The target is Protein archease-like from Triparma, possibly a single domain of it.

Target sequence: MGIVDQQSLESDRLQSLQASSGSAKPGNYEYLPHTADIQLHSWGADLPEALGDLAKAMFGYMTDLNLVHAGEGPQGGGREISVEGHDLHTMVFAFLDEWLYRFHDEGFVGKEIEVYDLDEVKGRCKTRGVGEVFDMKKHKQGTEVKAITYSNMQVIKTDKRVDVYVIIDI

Starting minibinder: QVYTEEEIEEFFKRLREEIKRLGLDVEIDDSDREMFLKFYRRNGGDIEKSVEKVIRRLLWRLRR

Computed backbone of the complex, before any changes:
Amino acid sequence: MGIVDQQSLESDRLQSLQASSGSAKPGNYEYLPHTADIQLHSWGADLPEALGDLAKAMFGYMTDLNLVHAGEGPQGGGREISVEGHDLHTMVFAFLDEWLYRFHDEGFVGKEIEVYDLDEVKGRCKTRGVGEVFDMKKHKQGTEVKAITYSNMQVIKTDKRVDVYVIIDI
Amino acid sequence: QVYTEEEIEEFFKRLREEIKRLGLDVEIDDSDREMFLKFYRRNGGDIEKSVEKVIRRLLWRLRR
């Protein structure tokens, strides 16, 4: 089942709609293909834990994290970022988007991600990750994550648990 | 920073030229366009730097 099956079904439906539209009537509209989405779900005892595992889920979609070995020392496997949103959801977006950009820009894959300073009211967090740069000779190429979205984004808190849901474009 | 449609189109023109020069067989959809535009904006509108980073990203995609 996987992502390819989902894209195939939507592609077939889109072709059917376009065939019907293109043969009949003039109009100023079209149907455009759209990439498949996948939903990440993470959780933890608090929001920092859930966010750390959210980023780990994103990286684990792009490669097999069992093959990722965090380096030691200043050039090895450490990265730190700070992000700022205007509220909780924009902060979650910025958090994932900045880690995704590290992969897009330099190929960094985070094996473990920690949020060590979080201000939910101001929408600010500081986070660090350990991992390594993706190496085609060592690592398995999974599915490319292209963007973070706000679609159906949820942060659900109970007394004992936080759950985070984010849809990403692939 | 806000970039004009003309500035953005010049970036994509230069990117397409480099893809052709390197003979890369890639399909670029709307989400790719959004991702590449993010590179352009994050690099302060520097076309050469942005094209270089996008090309590195595309080479990663092609190495299946």
């Amino acid at each position: 089942m996987g992502i390819v099956d989902q894209q195939s079904l939507e592609s077939d439906r889109l072709q059917s709609l376009q065939a019907s539209s293109g043969s009949a009537k003039p109009g100023n509209y079209e149907y455009l293909p759209h990439t498949a989405d996948i939903q990440l779900h993470s959780w933890g005892a608090d929001l920092p834990e859930a966010l750390g595992d959210l980023a780990k889920a994103m990286f684990g979609y792009m490669t097999d994290l069992n093959l990722v070995h965090a380096g030691e020392g200043p050039q090895g496997g450490g990265r730190e970022i700070s992000v700022e949103g205007h509220d909780l959801h924009t902060m979650v977006f910025a958090f994932l988007d900045e880690w995704l950009y590290r992969f897009h820009d330099e190929g960094f894959v985070g094996k473990e991600i920690e949020v060590y300073d979080l201000d939910e009211v101001k929408g600010r967090c500081k986070t660090r990750g350990v991992g390594e740069v993706f190496d085609m000779k060592k690592h398995k190429q999974g599915t490319e994550v292209k963007a973070i979205t706000y679609s159906n984004m949820q942060v659900i808190k109970t007394d004992k648990r936080v759950d985070v849901y984010v849809i990403i474009d692939i | 920073q806000v970039y004009t449609e003309e500035e953005i189109e010049e970036f994509f023109k230069r990117l397409r030229e480099e893809i052709k020069r390197l003979g890369l067989d890639v399909e670029i959809d709307d989400s790719d366009r959004e991702m590449f535009l993010k590179f352009y904006r994050r690099n302060g509108g520097d076309i050469e730097k942005s094209v270089e980073k996008v090309i590195r990203r595309l080479l990663w995609r092609l190495r299946r």

All structures and binding outcomes here are computed predictions, and none has been measured experimentally.

## Mutant 1

The binder's replacements are Arg42 to Glu and Trp60 to Phe. Arg42, in helix 2, forms salt bridges with target Asp97 and Glu98 and rests on Tyr101. Trp60, in helix 3, lies against target Phe103, Phe134, Gln141 and Glu144, with a backbone hydrogen bond to Gln141.

Owing to this pair, the complex is predicted to weaken. No reliable pose emerges, perhaps because Glu42 brings negative charge to an acidic patch.

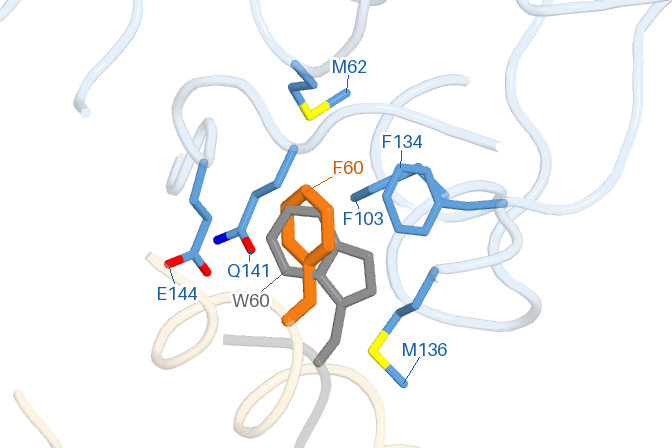
Trp60 to Phe near target Phe103 and Phe134, with the old side chain gray, the new one orange and target residues blue. Here and below, any dashes link polar atoms that lie close in one sampled model; the text follows the consensus of the predictions, so the two can differ.

## Mutant 2

In helix 3, Lys53 goes to Val and Arg61 to Asp. They form salt bridges with target Asp105 and Glu144 respectively, and Arg61 also sits near the target's positive Lys146.

Bearing these replacements, the binder is expected to bind less strongly. Its placement is uncertain; plausibly, Asp61 repels Glu144.

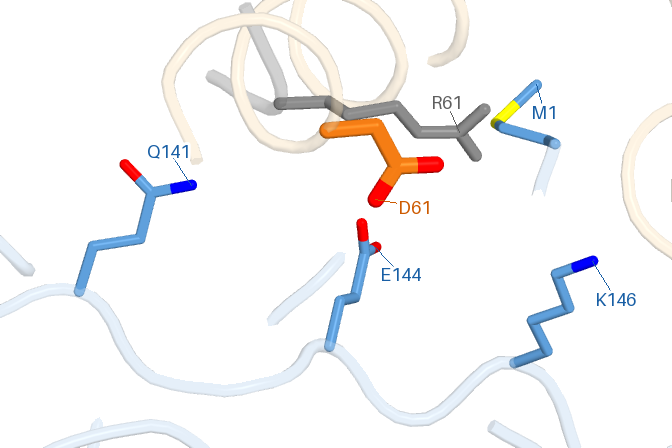
Arg61 to Asp near target Glu144 and Lys146.

## Mutant 3

Helix 2 takes Asp32 to Gly and Met35 to Phe. Asp32 pairs with target Lys146, and Met35 leans on target His104.

The predicted verdict is detrimental, with no dependable pose. Glycine removes a charge and may loosen the helix, while a rigid ring may not fit where methionine bends.

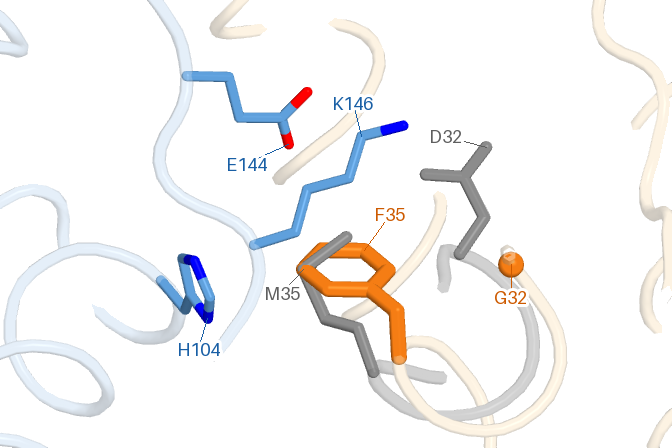
Met35 to Phe and Asp32 to Gly, overlaid on the earlier pose near target His104 and Lys146.

## Mutant 4

Arg42 and Arg57 both go to Met. Arg42 pairs with target Asp97 and Glu98, while Arg57, in helix 3, lies against target His104.

This mutant is probably looser than the best design so far, by prediction. Its position is unresolved. Methionine offers length but no charge, likely a poor trade on this acidic surface.

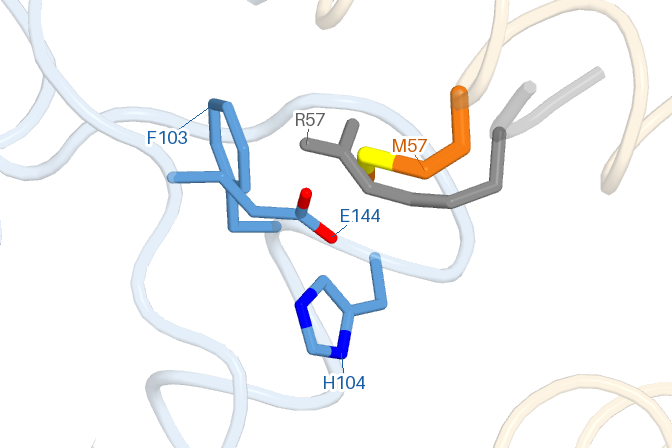
Arg57 to Met near target Phe103 and His104.

## Mutant 5

Met35 goes to Leu and Lys53 to Val. The old residues touch target His104 and Asp105 respectively.

The thing to know is that the modelled interaction is about unchanged, so the starting design stays. Leu35 only grazes target Lys146, Val53 touches Asp105 without a salt bridge, and binder Asn43 gains a hydrogen bond to target Tyr101. Lys53's charge seems dispensable here, which points toward Asp61 in mutant 2.

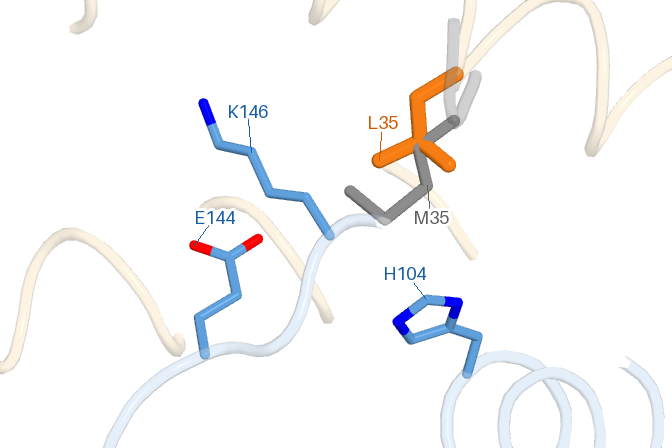
Met35 to Leu near target His104 and Lys146.

## Mutant 6

Phe39 goes to Ile and Arg64 to Gln. Phe39, in helix 2, rests on target Tyr101 and His104; the terminal Arg64 just brushes target Gln141.

Owing to these replacements, the predicted complex strengthens greatly, and both carry forward. Ile39 touches target His104 and Asp105, while Gln64 skims the target loop from Gln141 to Glu144. Binder Met35 gains target Leu100 and Tyr101, and binder Asn43 hydrogen-bonds to Asp105, though Arg42 loses its bridge to target Asp97. The smaller Ile39 may let helix 2 settle closer, but neither replacement is tested alone.

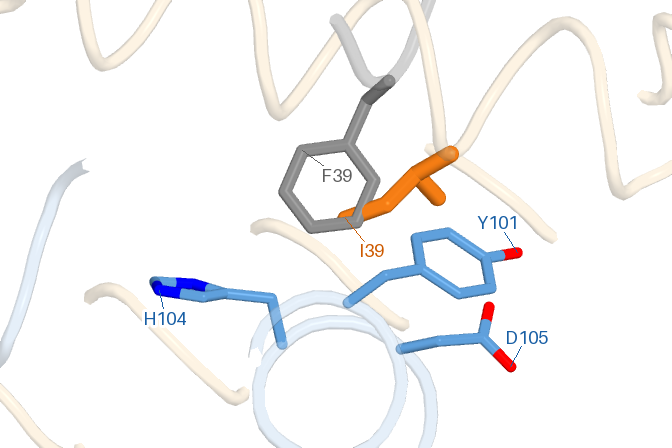
Phe39 to Ile near target Tyr101, His104 and Asp105.

## Mutant 7

Asn43 goes to Arg and Trp60 to Gln. Asn43, in helix 2, hydrogen-bonds to target Asp105, and Trp60 nestles between target Phe103, Phe134 and the Gln141 loop.

Bearing this pair, the binder is predicted to bind far less strongly and has no settled pose. Glutamine probably fills the aromatic pocket poorly, and arginine may be too long at 43.

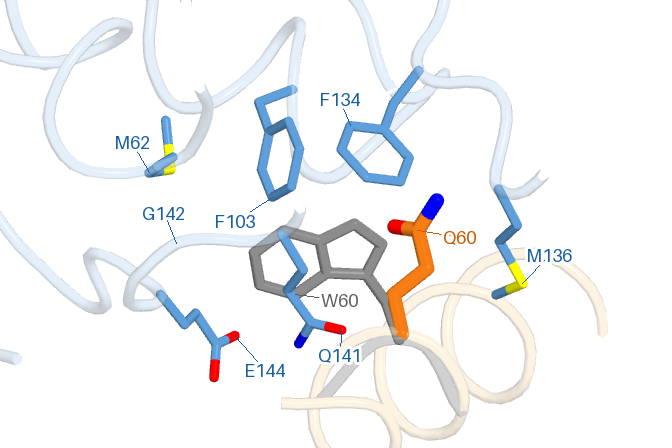
Trp60 to Gln, overlaid on the earlier pose near target Phe103 and Phe134.

## Mutant 8

Arg61 goes to Ile and Arg63 to Lys. Arg61 lies along target Glu144 and pairs with it; Arg63, ending helix 3, touches target Met136.

The computed verdict is strongly detrimental, and the binder cannot be placed reliably. Lys63 keeps its charge, so losing the bridge at 61 is the likelier cause.

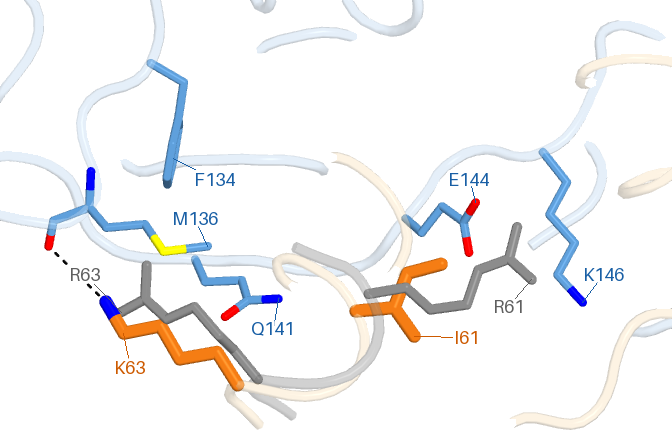
Arg61 to Ile and Arg63 to Lys near target Met136 and Glu144.

## Mutant 9

Ser31 goes to Lys and Arg63 to Asn. Ser31, in helix 2, makes only glancing contact with target Lys146, Ala147 and Asp169. Arg63 rests on target Met136.

The prediction is probably tighter binding than the best design so far, and both replacements are kept. Lys31 lies on Ala147 and forms a salt bridge with Asp169. Asn63 retains Met136 and adds a hydrogen bond to target Gln141. Either added contact could explain the gain.

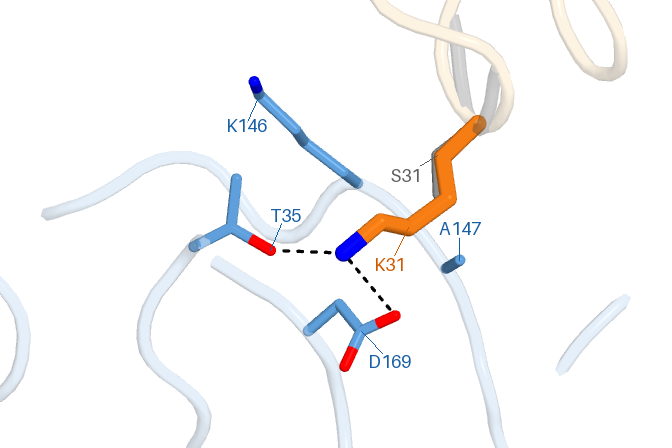
Ser31 to Lys near target Ala147 and Asp169.

## Mutant 10

Lys53 goes to His and Trp60 to Phe. Lys53 pairs with target Asp105, while Trp60 sits among target Phe103, Phe134, Met136, Gln141 and Glu144.

What matters here is that the predicted interaction weakens sharply, leaving no trustworthy pose. Histidine is mostly neutral and phenylalanine offers less surface than tryptophan; the two changes may compound.

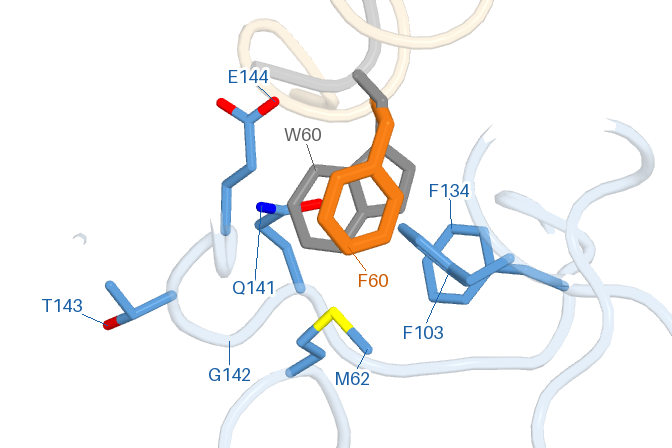
Trp60 to Phe near target Phe103, Phe134 and Gln141.

## Mutant 11

Lys31 goes to Glu and Lys53 to Arg. These lysines form salt bridges with target Asp169 and Asp105 respectively.

Owing to this pair, the modelled complex weakens. Arg53 preserves its bridge, whereas Glu31 presses against target Ala147 and Asp169. Repulsion between Glu31 and Asp169 is the likely cost.

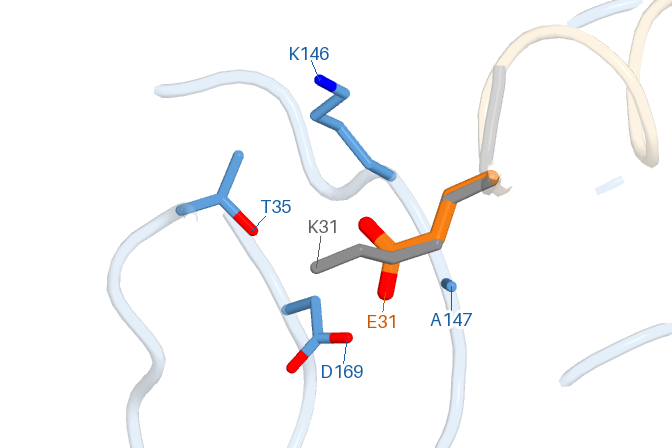
Lys31 to Glu near target Ala147 and Asp169.

## Mutant 12

Lys31 goes to Ile and Trp60 to Phe. Lys31 touches target Ala147 and Asp169, and Trp60 occupies the pocket beside target Phe103 and Phe134.

Bearing these replacements, the binder is predicted to bind about as strongly as before, and neither is kept. Ile31 rests on target Lys146 and Asp169. Phe60 retains most pocket contacts and the backbone hydrogen bond, trading target Met136 for Met62. Binder Gln64 gains a hydrogen bond to the target's Glu144 backbone, while Asn63 leaves Met136. Phenylalanine can apparently serve here, so mutants 1 and 10 cannot be blamed on it alone.

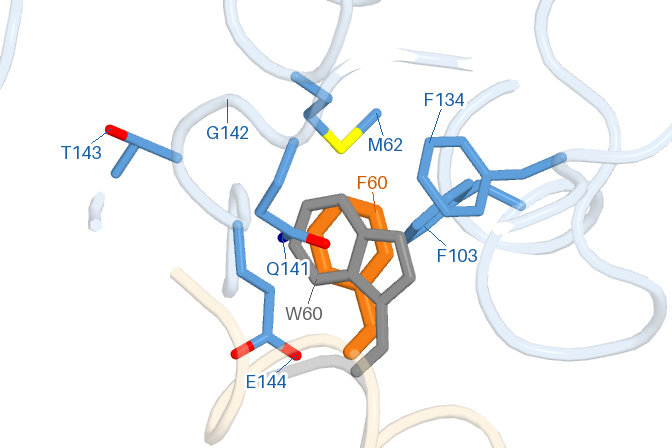
Trp60 to Phe near target Met62, Phe103 and Phe134.

## Mutant 13

Arg57 goes to Glu and Arg61 to Tyr. Arg57 lies against target Phe103 and His104 and hydrogen-bonds to the Phe103 backbone. Arg61 pairs with target Glu144.

The predicted verdict is highly detrimental, with no clear pose. Glutamate cannot donate that hydrogen bond and tyrosine cannot form the salt bridge, so helix 3 probably loses both holds.

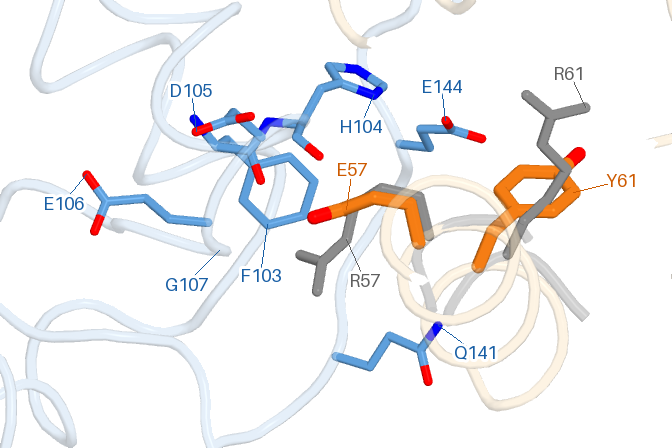
Arg57 to Glu and Arg61 to Tyr, overlaid on the earlier pose near target Phe103, His104 and Glu144.

## Mutant 14

Met35 goes to Leu and Arg61 to Gly. Met35 fits against target Leu100, Tyr101 and His104, and Arg61 against target Glu144.

This mutant is probably much looser than the best design so far, as modelled, and its placement is unreliable. Glycine removes the bridge and may destabilize the helix. Leu35 was tolerated in mutant 5, but Met35 now has more contacts to lose.

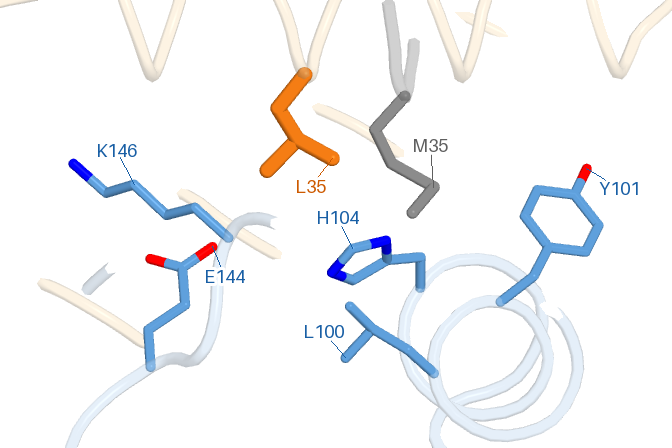
Met35 to Leu near target Leu100, Tyr101 and His104.

## Mutant 15

Arg16 goes to Glu and Lys31 to Thr. Arg16, in helix 1, has no lasting target contact; Lys31 touches target Ala147 and pairs with Asp169.

The thing to know is that this pair strengthens the predicted interaction, and both carry forward. Glu16 also stays off the interface. Thr31 gives up the salt bridge and rests on target Lys146, while binder Asp32 no longer sits near the like-charged target Glu144. That relief may help, but it also occurs in mutant 12 without a gain, so the contacts do not fully explain the result.

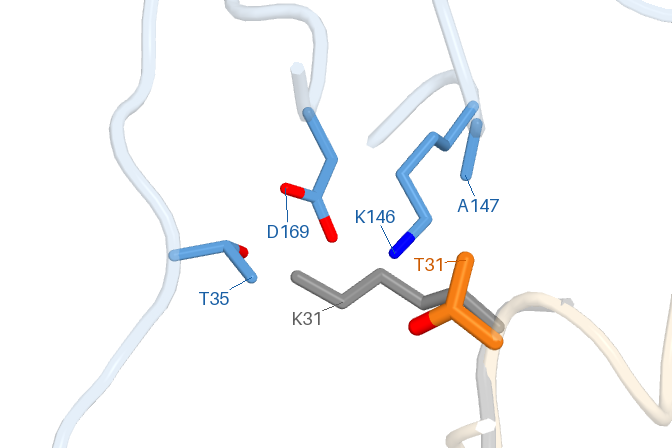
Lys31 to Thr near target Lys146 and Asp169.

## Mutant 16

Arg42 goes to Leu and Asn63 to Asp. Arg42 pairs with target Glu98 and lies on Tyr101; Asn63 touches target Met136 and hydrogen-bonds to Gln141.

Owing to these replacements, the computed complex weakens greatly. Leu42 keeps only Tyr101 and Asp63 only Met136. Binder Lys38 picks up Glu98 and Ile39 reaches Tyr101, apparently too little to offset the lost polar contacts.

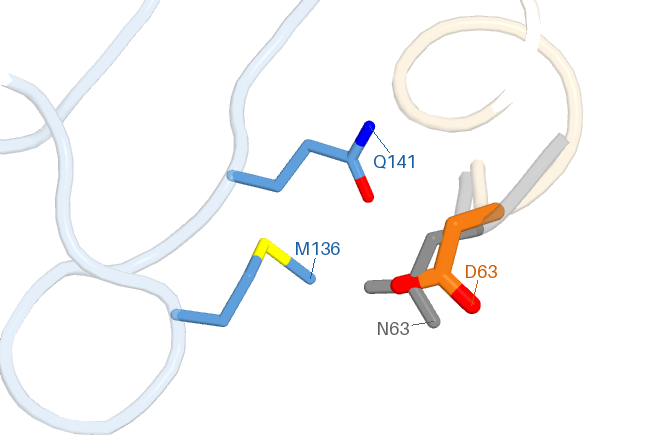
Asn63 to Asp near target Met136 and Gln141.

## Mutant 17

Lys38 goes to Met and Trp60 to Asn. Lys38, in helix 2, pairs with target Asp97 and touches Tyr101. Trp60 spans target Phe103, Phe134, Met136 and the Gln141 loop.

Bearing this pair, the binder is expected to bind much less strongly, and no convincing pose forms. Met38 cannot make the salt bridge, and the small, polar Asn60 likely leaves the pocket underfilled.

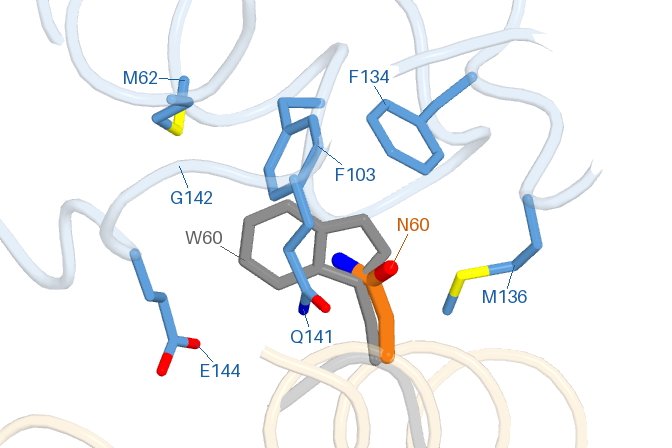
Trp60 to Asn, overlaid on the earlier pose near target Phe103, Phe134 and Met136.

## Mutant 18

Arg42 goes to Tyr and Arg57 to Lys. Arg42 contacts target Glu98 and Tyr101, while Arg57 touches target His104 and hydrogen-bonds to the Phe103 backbone.

The predicted verdict is strongly detrimental. Tyr42 retains both neighbors, with a hydrogen bond replacing the salt bridge. Lys57 keeps His104 but leaves Phe103 to pair with target Glu144. Binder Arg61 no longer lies against Glu144, Asp32 comes near it again, and Trp60 loses target Thr143. Despite new helix 2 contacts, charge alone at 57 may not substitute for arginine's hydrogen-bonding geometry.

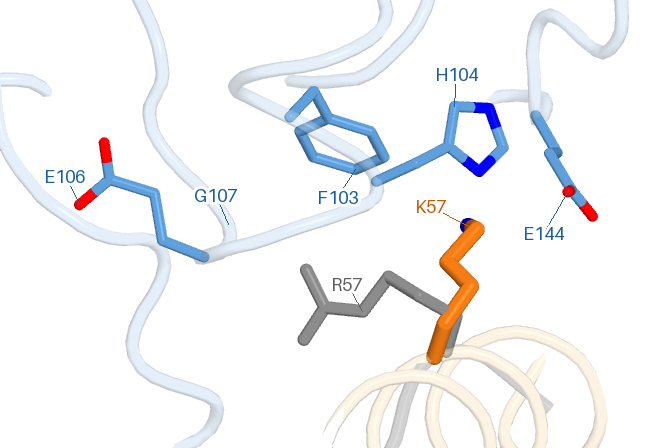
Arg57 to Lys near target Phe103, His104 and Glu144.

## Mutant 19

Trp60 and Arg61 both go to Tyr. Trp60 fills the pocket by target Phe103 and Phe134, and Arg61 pairs with target Glu144.

By prediction, this mutant is probably far looser than the best design so far. It has no well-defined pose. Tyr60 stays aromatic, though its hydroxyl may fit poorly, and losing Arg61 is again a likely cause.

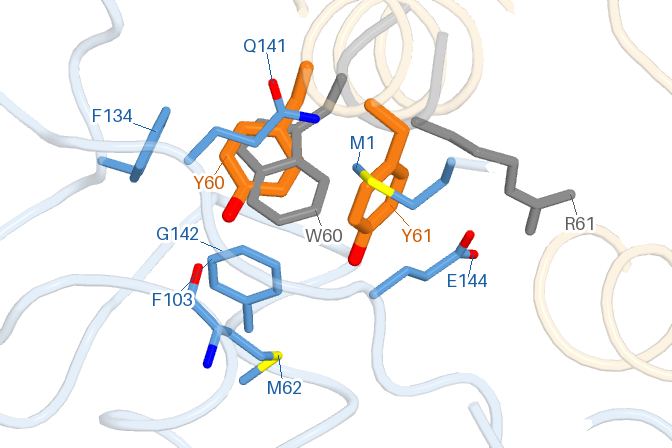
Trp60 to Tyr and Arg61 to Tyr near target Phe103, Phe134 and Glu144.

## What the target wants

The best design overall is mutant 15, predicted to bind far better than the start through a confidently modelled interface. It carries Arg16 to Glu, Ser31 to Thr, Phe39 to Ile, Arg63 to Asn and Arg64 to Gln.

Final sequence: QVYTEEEIEEFFKRLEEEIKRLGLDVEIDDTDREMFLKIYRRNGGDIEKSVEKVIRRLLWRLNQ

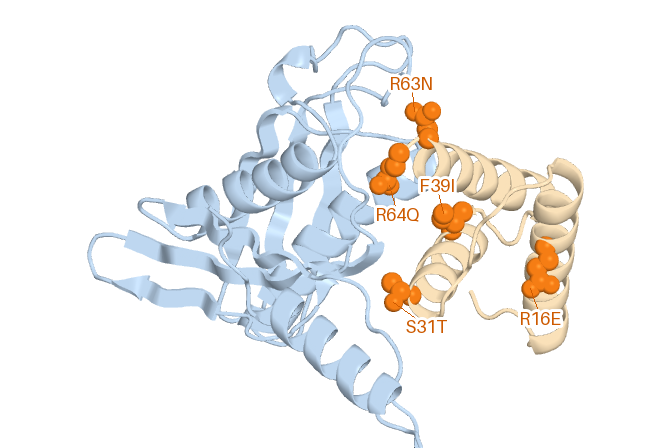
The final complex, with the target pale blue, the binder pale orange and side chains that differ from the start as orange spheres.

Every replacement was made in a pair, so individual preferences are inferences. On binder helix 3, the predictions favor an aromatic at 60 for the target's Phe103 and Phe134 pocket: Trp, or in one setting Phe. They favor Arg57 for the target's Phe103 backbone, Arg61 for Glu144 and the neutral Asn63 for Gln141. Lys53 pairs with target Asp105 but seems less essential.

On helix 2, they favor the nonpolar Met35 and Ile39 against target His104, flanked by Lys38, Arg42 and Asn43 facing target Asp97, Glu98 and Asp105. Binder Asp29 and Asp32 meet target Lys146, and position 31 accepts several side chains, with Thr in the best design.

The predictions argue against acids at binder positions 31, 42, 57, 61 and 63, and against Gln or Asn at 60. Every mutant that gives up Arg42, Arg57 or Arg61 is predicted to bind more weakly.